Nanobody designs against probable prefoldin subunit 6

Target, probable prefoldin subunit 6: MTNMTEEIQKNLKTELDKYKQVQKDFHKALSQRQQLDGQLNENIAVKKELDLLKSEDDVFKLIGPVLIKQDVEEAKQNVAKRMEYISSELKRVEELITTLDKKQDTHRETLEKYQQMFQQAQIKASFSQPKA

Starting nanobody, numbered sequentially rather than by an antibody scheme: AVQLQASGGGFVQPGGSLRLSCAASGFTFSRFVMGWFRQAPGKEREFVSYISSSGGSTYYEDSVKGRFTISRDNSKNTVYLQMNSLRAEDTATYYCAAGLIIGPLETLYIYWGQGTQVTVSS

Folding the sequences together gives this model.
């Protein structure tokens, strides 16, 4: 009873640590998705404005402190490539979120199982077997 | 047609002040970040100041920080640059530009004004 209770408690702690790590990874993935969604929306707006420009118009890109003159068609291509990259990263993060969600369910079910086993073992340990 | 009309430049003594204005037309001003840039003769055009589309965030190049203040009035489609404690090295043609954020440290300035001259001399 005491050794079984200690074994269940060790398994519970291990599983709780795994569950907490998966929850942390899940929240990080949700944050990544929110960031990528924002970046995609920004680039969609940029593409709409670039599509209104004439090829002879002057465009400048500011990267940190550096200002670079850029060709309009090159700017369109660069934005399109960035949008493709962001979209592929969104797909990867969505798949990660789905995987982590399933892992959370699995860990939760295992935790509930160990909690029930621990409660039952504690109840048995509080009663001495009567001999008389 | 898109137009950015900068004005308010002139001659001023060191320590003086000027207020630049940039009136915008032909695009949805409130959707754009606005920037001021400057270019001295024989030098590259350089960033001076930035203001977000709502006006809630501003940023300044180190050499002008504390002396220059950018602001905007979206109801008037106008961006301003208040320049105080002017120095000889602030002498340049000042340009306003409308831009769109394309990444964490990247902004694409797609509409440019013709500029206004600022000369700081004794």
């Amino acid at each position: 009873m005491t050794n079984m209770t200690e074994e269940i408690q060790k398994n519970l702690k291990t599983e709780l640590d795994k569950y907490k790590q998966v929850q942390k990874d899940f929240h990080k993935a949700l944050s990544q998705r929110q960031q990528l969604d924002g970046q995609l929306n920004e680039n969609i707006a940029v593409k709409k404005e670039l599509d209104l420009l004439k090829s002879e118009d002057d465009v400048f890109k500011l990267i940190g402190p550096v200002l670079i003159k850029q060709d309009v068609e090159e700017a369109k291509q660069n934005v399109a490539k960035r949008m493709e990259y962001i979209s592929s990263e969104l797909k990867r993060v969505e798949e990660l979120i789905t995987t982590l969600d399933k892992k959370q369910d699995t860990h939760r079910e295992t935790l509930e199982k160990y909690q029930q086993m621990f409660q039952q073992a504690q109840i048995k340990a509080s009663f001495s077997q009567p001999k008389a | 047609a898109v137009q950015l009309q900068a004005s308010g430049g002139g001659f001023v003594q060191p320590g003086g002040s000027l207020r630049l204005s940039c009136a915008a037309s032909g695009f949805t001003f409130s959707r754009f970040v606005m920037g001021w840039f400057r270019q001295a003769p024989g030098k590259e055009r350089e960033f001076v100041s930035y203001i977000s589309s709502s006006g809630g965030s501003t940023y300044y190049e180190d050499s002008v920080k504390g002396r220059f203040t950018i602001s905007r009035d979206n109801s008037k489609n106008t961006v301003y640059l208040q320049m105080n404690s002017l120095r000889a090295e602030d002498t340049a043609t000042y340009y306003c530009a409308a831009g769109l954020i394309i990444g964490p440290l990247e902004t694409l300035y797609i509409y440019w004004g013709q500029g206004t001259q600022v000369t700081v001399s004794s």

All structures were predicted, and every binding outcome was computed from their interfaces rather than measured.

1. I110L/Y111H, both in CDR3, ranked higher than the starting design and became the template for further substitutions. Leu110 kept the isoleucine's contacts with target Glu49 and Leu53 but exchanged Val59 for Leu50. His111 retained the tyrosine's hydrogen bond to target Glu49 while losing contact with Leu53, and binder Glu106 gained a salt bridge to target Lys61. Leucine may have fitted the target helix better, although neither substitution could be credited separately.

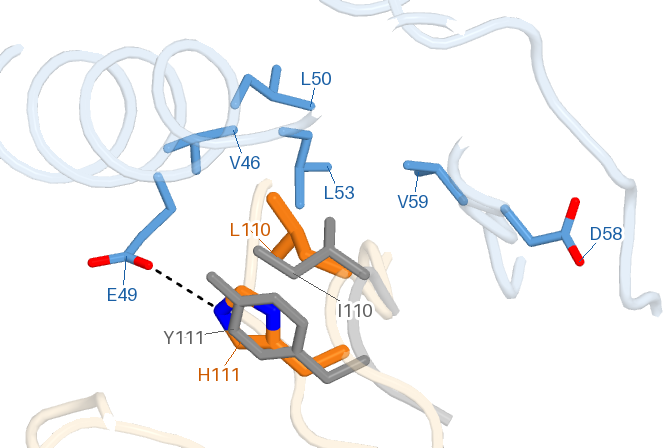
I110L/Y111H near target Glu49, Leu50, Leu53 and Val59, with old side chains in gray, new ones in orange and target residues in blue. Throughout, dashed lines are the polar contacts of just the one model drawn; the text goes by what most predictions agree on, which may be fewer bonds.

2. E106L/L110E was predicted to be strongly deleterious, and the template was kept. The design had no reliable binding pose. In the template's CDR3, Glu106 paired with target Lys61 and lay against Ile63, while Leu110 touched target Glu49, Leu50 and Leu53. Removing a complementary charge, or placing an acid beside another acid and two leucines, could each have caused the decline.

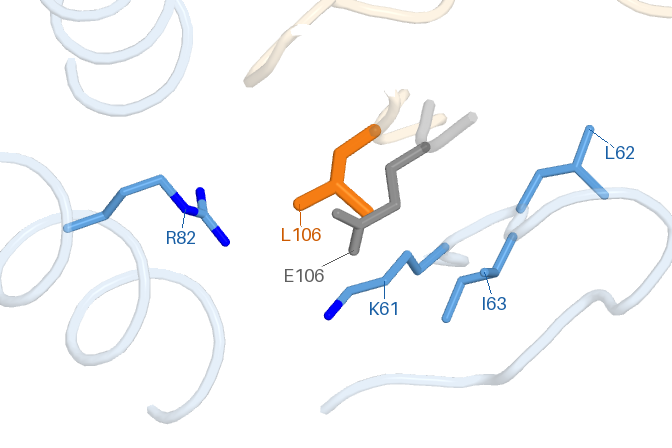
E106L laid onto the template's pose, near target Lys61, Leu62, Ile63 and Arg82.

3. I101Y/Y109K, also in CDR3, ranked far lower and was discarded. Binder Ile101 had only grazed target Glu42, whereas Tyr109 had formed a backbone hydrogen bond with target Phe60 and rested against Leu62. The new design could not be placed with confidence. Lysine can make the same backbone bond, so losing the ring or adding a charge was a plausible cause, though the bulkier Tyr101 may have contributed.

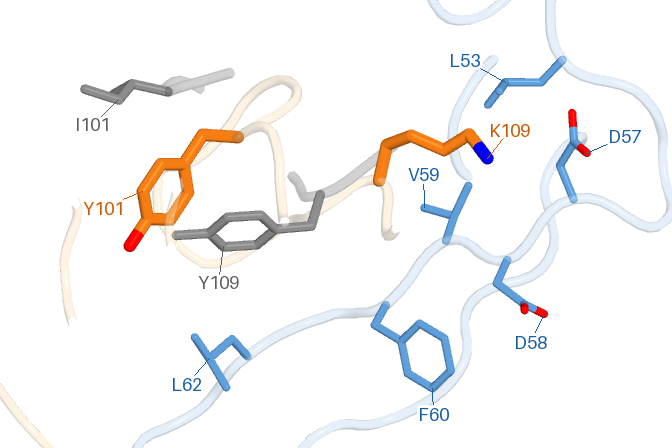
The I101Y/Y109K design, with target Asp58, Val59, Phe60 and Leu62.

4. R31I/E106F was predicted to be highly deleterious and was not carried forward. No dependable pose emerged. Arg31 in CDR1 had made no consistent target contact, which pointed toward the loss of binder Glu106 and its salt bridge to target Lys61. Both hydrophobic replacements of this glutamate had now fared badly, although each came with a second substitution.

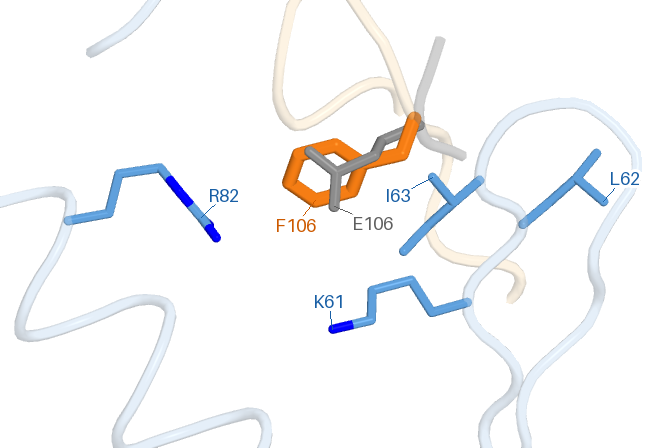
E106F near target Lys61, Leu62, Ile63 and Arg82.

5. L105G/L110I was predicted to be neutral, leaving the template unchanged. Gly105 in CDR3 preserved the backbone hydrogen bond to target Gly64, an interaction that needs no side chain. Ile110 reached target Glu49, Leu50 and Leu53, as the leucine had. Binder Leu100 lost contact with target Glu49, and binder Glu106 lost its salt bridge to Lys61, without evident cost. That bridge alone therefore seemed insufficient to explain designs 2 and 4.

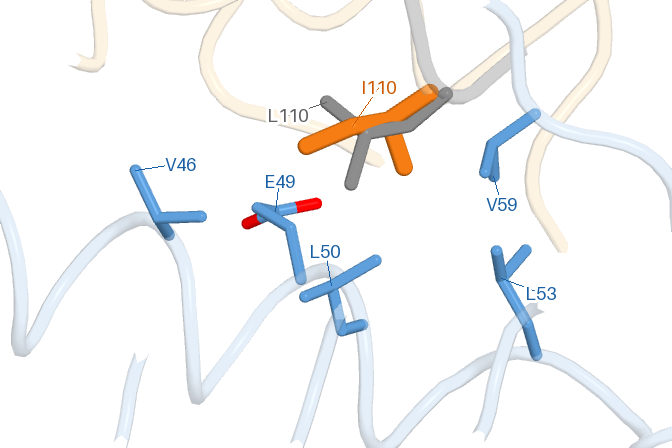
L110I beside target Glu49, Leu50, Leu53 and Val59.

6. R31M/L108A ranked far lower than the template and was dropped. Leu108 in CDR3 had nestled against target Leu50, Val59 and Lys61, between a helix and a strand, and the variant yielded no trustworthy pose. Alanine was probably too short to fill that space. Binder Arg31 had no stable contact to lose, but it had also been replaced in design 4, so a contribution from it remained possible.

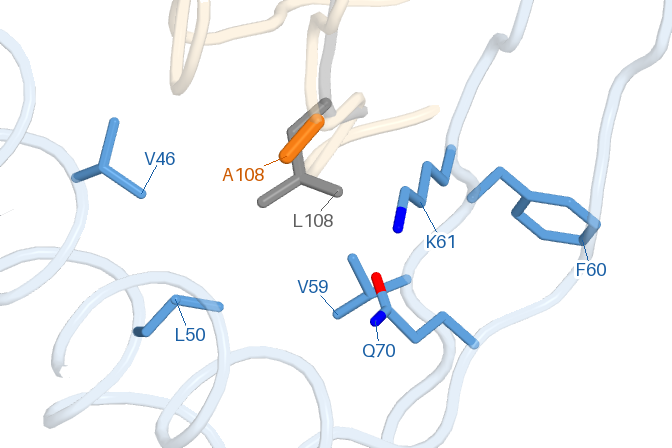
L108A among target Val46, Leu50, Val59 and Lys61.

7. L105S/H111Y ranked about level with the template, which was retained. Ser105 held the backbone bond to target Gly64, again suggesting that this side chain mattered little. Tyr111 hydrogen-bonded to target Glu49, as histidine had, and regained contact with Leu53. Each half of design 1 had now been reversed alongside a substitution at position 105 without a clear penalty, leaving the source of that gain unresolved.

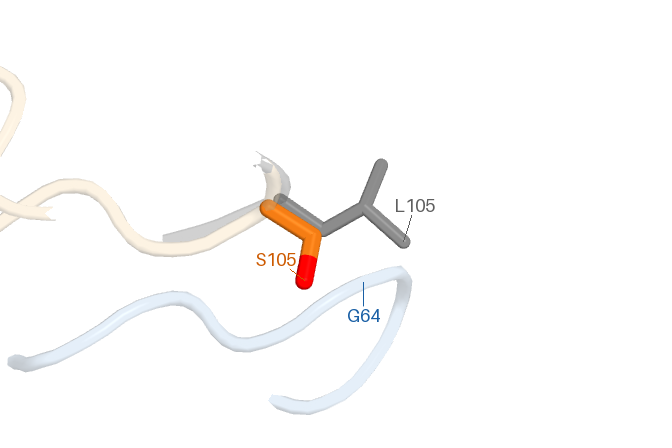
L105S next to target Gly64.

8. Y109F was predicted to be beneficial and became the new template. Phe109 kept both the backbone bond to target Phe60 and the packing against Leu62. Binder Tyr50 in CDR2 now also met target Leu62, while binder Leu110 lost touch with Leu53. As the only substitution, removal of the hydroxyl accounted for the gain, perhaps because a fully nonpolar ring better suited this hydrophobic face of the target strand.

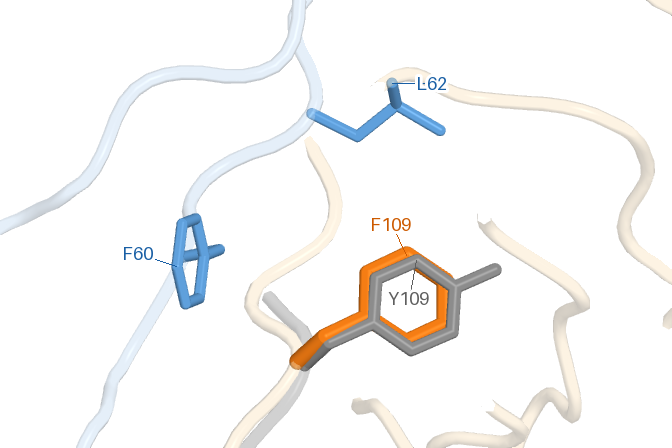
Y109F beside target Phe60 and Leu62.

9. I101P/H111R ranked higher, and both substitutions entered the template. Pro101 settled against target Glu42, where isoleucine had only brushed Glu42 and Val46, and neighbouring binder Leu100 gained contact with target Ala45. Arg111 replaced histidine's hydrogen bond to target Glu49 with a salt bridge. Proline may have stiffened CDR3 in a suitable shape while arginine complemented the acidic helix, but their effects were not separated.

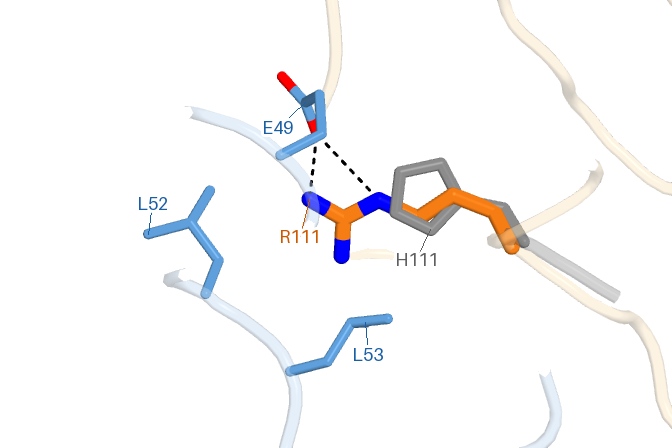
H111R near target Glu49, Leu52 and Leu53.

10. Y59T/L100W was predicted to be deleterious and was set aside. Neither residue at CDR2 position 59 made steady contact with the target. In CDR3, Leu100 had covered target Ala45, Val46 and Glu49. Trp100 kept the first two but traded Glu49 for Glu42, with which it formed hydrogen bonds, including to the backbone. Meanwhile, binder Ile102 lost target Lys61, and binder Leu110 lost target Leu50. The large indole may have disturbed more packing than its new bonds repaid.

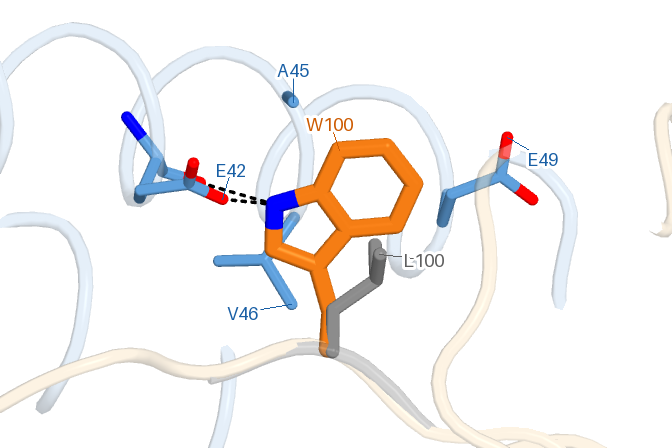
L100W with target Glu42, Ala45, Val46 and Glu49.

11. L100F ranked lower, so the template kept its leucine. Phe100 touched the same target residues, Ala45, Val46 and Glu49, but binder Ile102 again lost contact with target Lys61. This single substitution supported the inference that an aromatic ring here was too bulky for the rest of the loop to sit well.

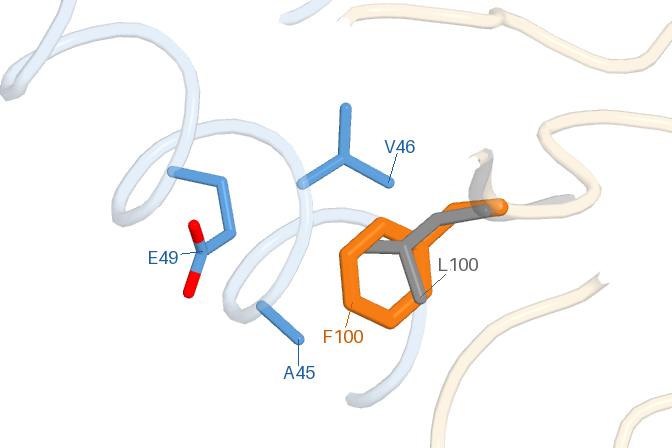
L100F beside target Ala45, Val46 and Glu49.

12. L100W/L110P ranked far lower and was rejected. Trp100 met target Glu42 and Val46 but gave up Ala45 and Glu49. Pro110 only skimmed the surface where leucine had packed against target Glu49 and Leu50. Binder Phe32, Pro101 and Ile102 also lost their packing with target Glu49, Glu42 and Lys61, respectively. The decline exceeded that of design 10, suggesting an added cost from proline's short reach and constrained backbone at position 110.

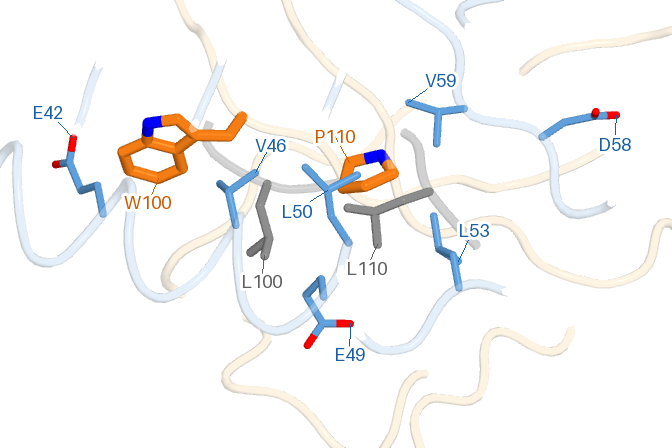
L100W/L110P with target Glu42, Val46, Glu49, Leu50 and Leu53.

13. F32H/Y59H was predicted to be neutral and was not adopted. Phe32 in CDR1 had leaned on target Glu49, which the smaller, more polar His32 scarcely reached. Binder position 59 still had no consistent partner. The packing from position 32 therefore appeared to contribute little.

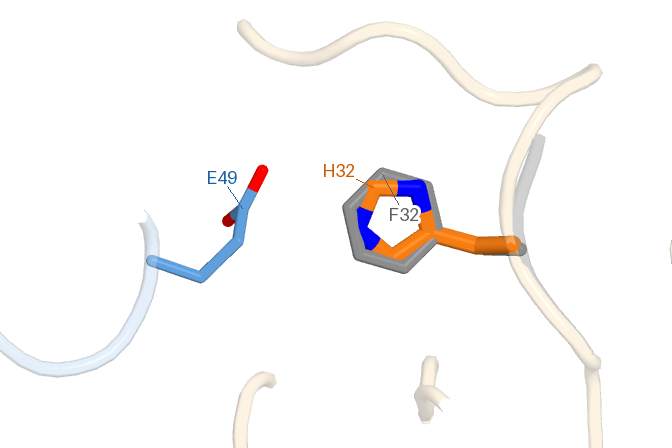
F32H near target Glu49.

14. Y50V/F109K was predicted to be severely deleterious, and the template stood. Binder Tyr50 and Phe109 had both pressed against target Leu62, and without these rings the binding pose was uncertain. Lysine at position 109 had also accompanied the large decline in design 3, consistent with a poor fit for charge on this nonpolar patch, although it was never tested alone.

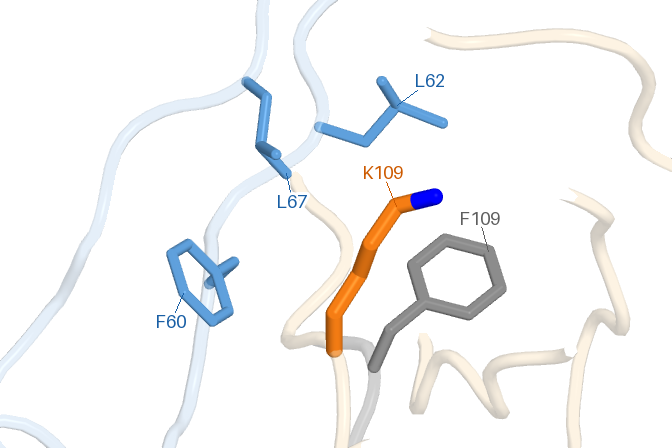
F109K near target Phe60, Leu62 and Leu67.

15. Y59L ranked about the same as the template and was not kept. Binder Tyr59 had lacked a stable target contact, and Leu59 made only a glancing one with target Gly64. This CDR2 position seemed too peripheral to offer much.

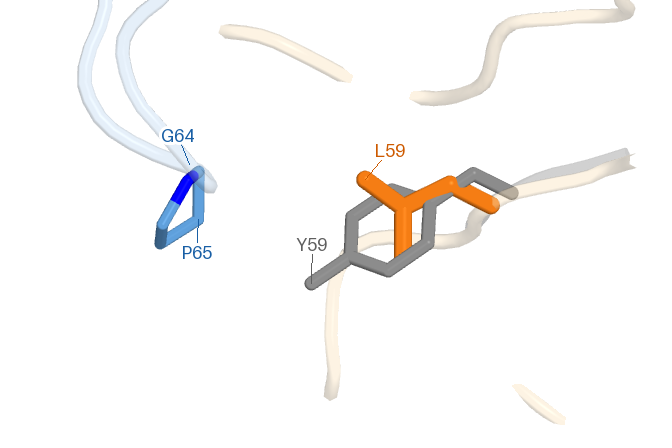
Y59L near target Gly64 and Pro65.

Design 9 was the best overall. It carried I101P/Y109F/I110L/Y111R relative to the starting nanobody and ranked far higher, although its predicted interface was only moderately confident.

Its sequence was: AVQLQASGGGFVQPGGSLRLSCAASGFTFSRFVMGWFRQAPGKEREFVSYISSSGGSTYYEDSVKGRFTISRDNSKNTVYLQMNSLRAEDTATYYCAAGLPIGPLETLFLRWGQGTQVTVSS

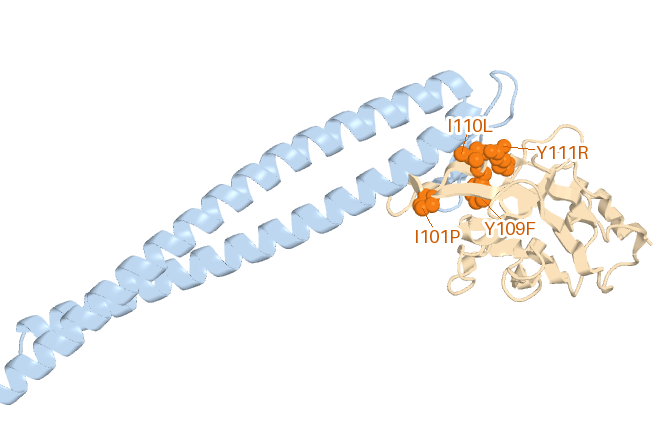
The final complex, with the target in pale blue, the binder in pale orange and side chains that differ from the start as orange spheres.

The predictions favored a CDR3 that ran along the target strand while covering the adjacent helix. Binder residues 105, 107 and 109 made backbone hydrogen bonds to target Gly64, Leu62 and Phe60, respectively. Phenylalanine was preferred to tyrosine at 109, joining binder Phe47 and Tyr50 around target Leu62. Framework Phe37, Arg45 and Trp112, which were never varied, added packing around target Leu67 and Phe60.

Toward the helix, the favored design placed aliphatic side chains at binder positions 100, 102, 108 and 110, over the surface around target Val46 and Leu50, with Pro101 against Glu42. Complementary charges flanked this packing: binder Arg111 paired with target Glu49, and binder Glu106 with target Lys61 and Arg82.

The predictions disfavored aromatic bulk at binder position 100. On the less direct evidence of paired substitutions, they also argued against hydrophobic residues at 106, alanine at 108, lysine at 109, and glutamate or proline at 110. Positions 32, 59 and 105 tolerated substitution but offered no predicted gain.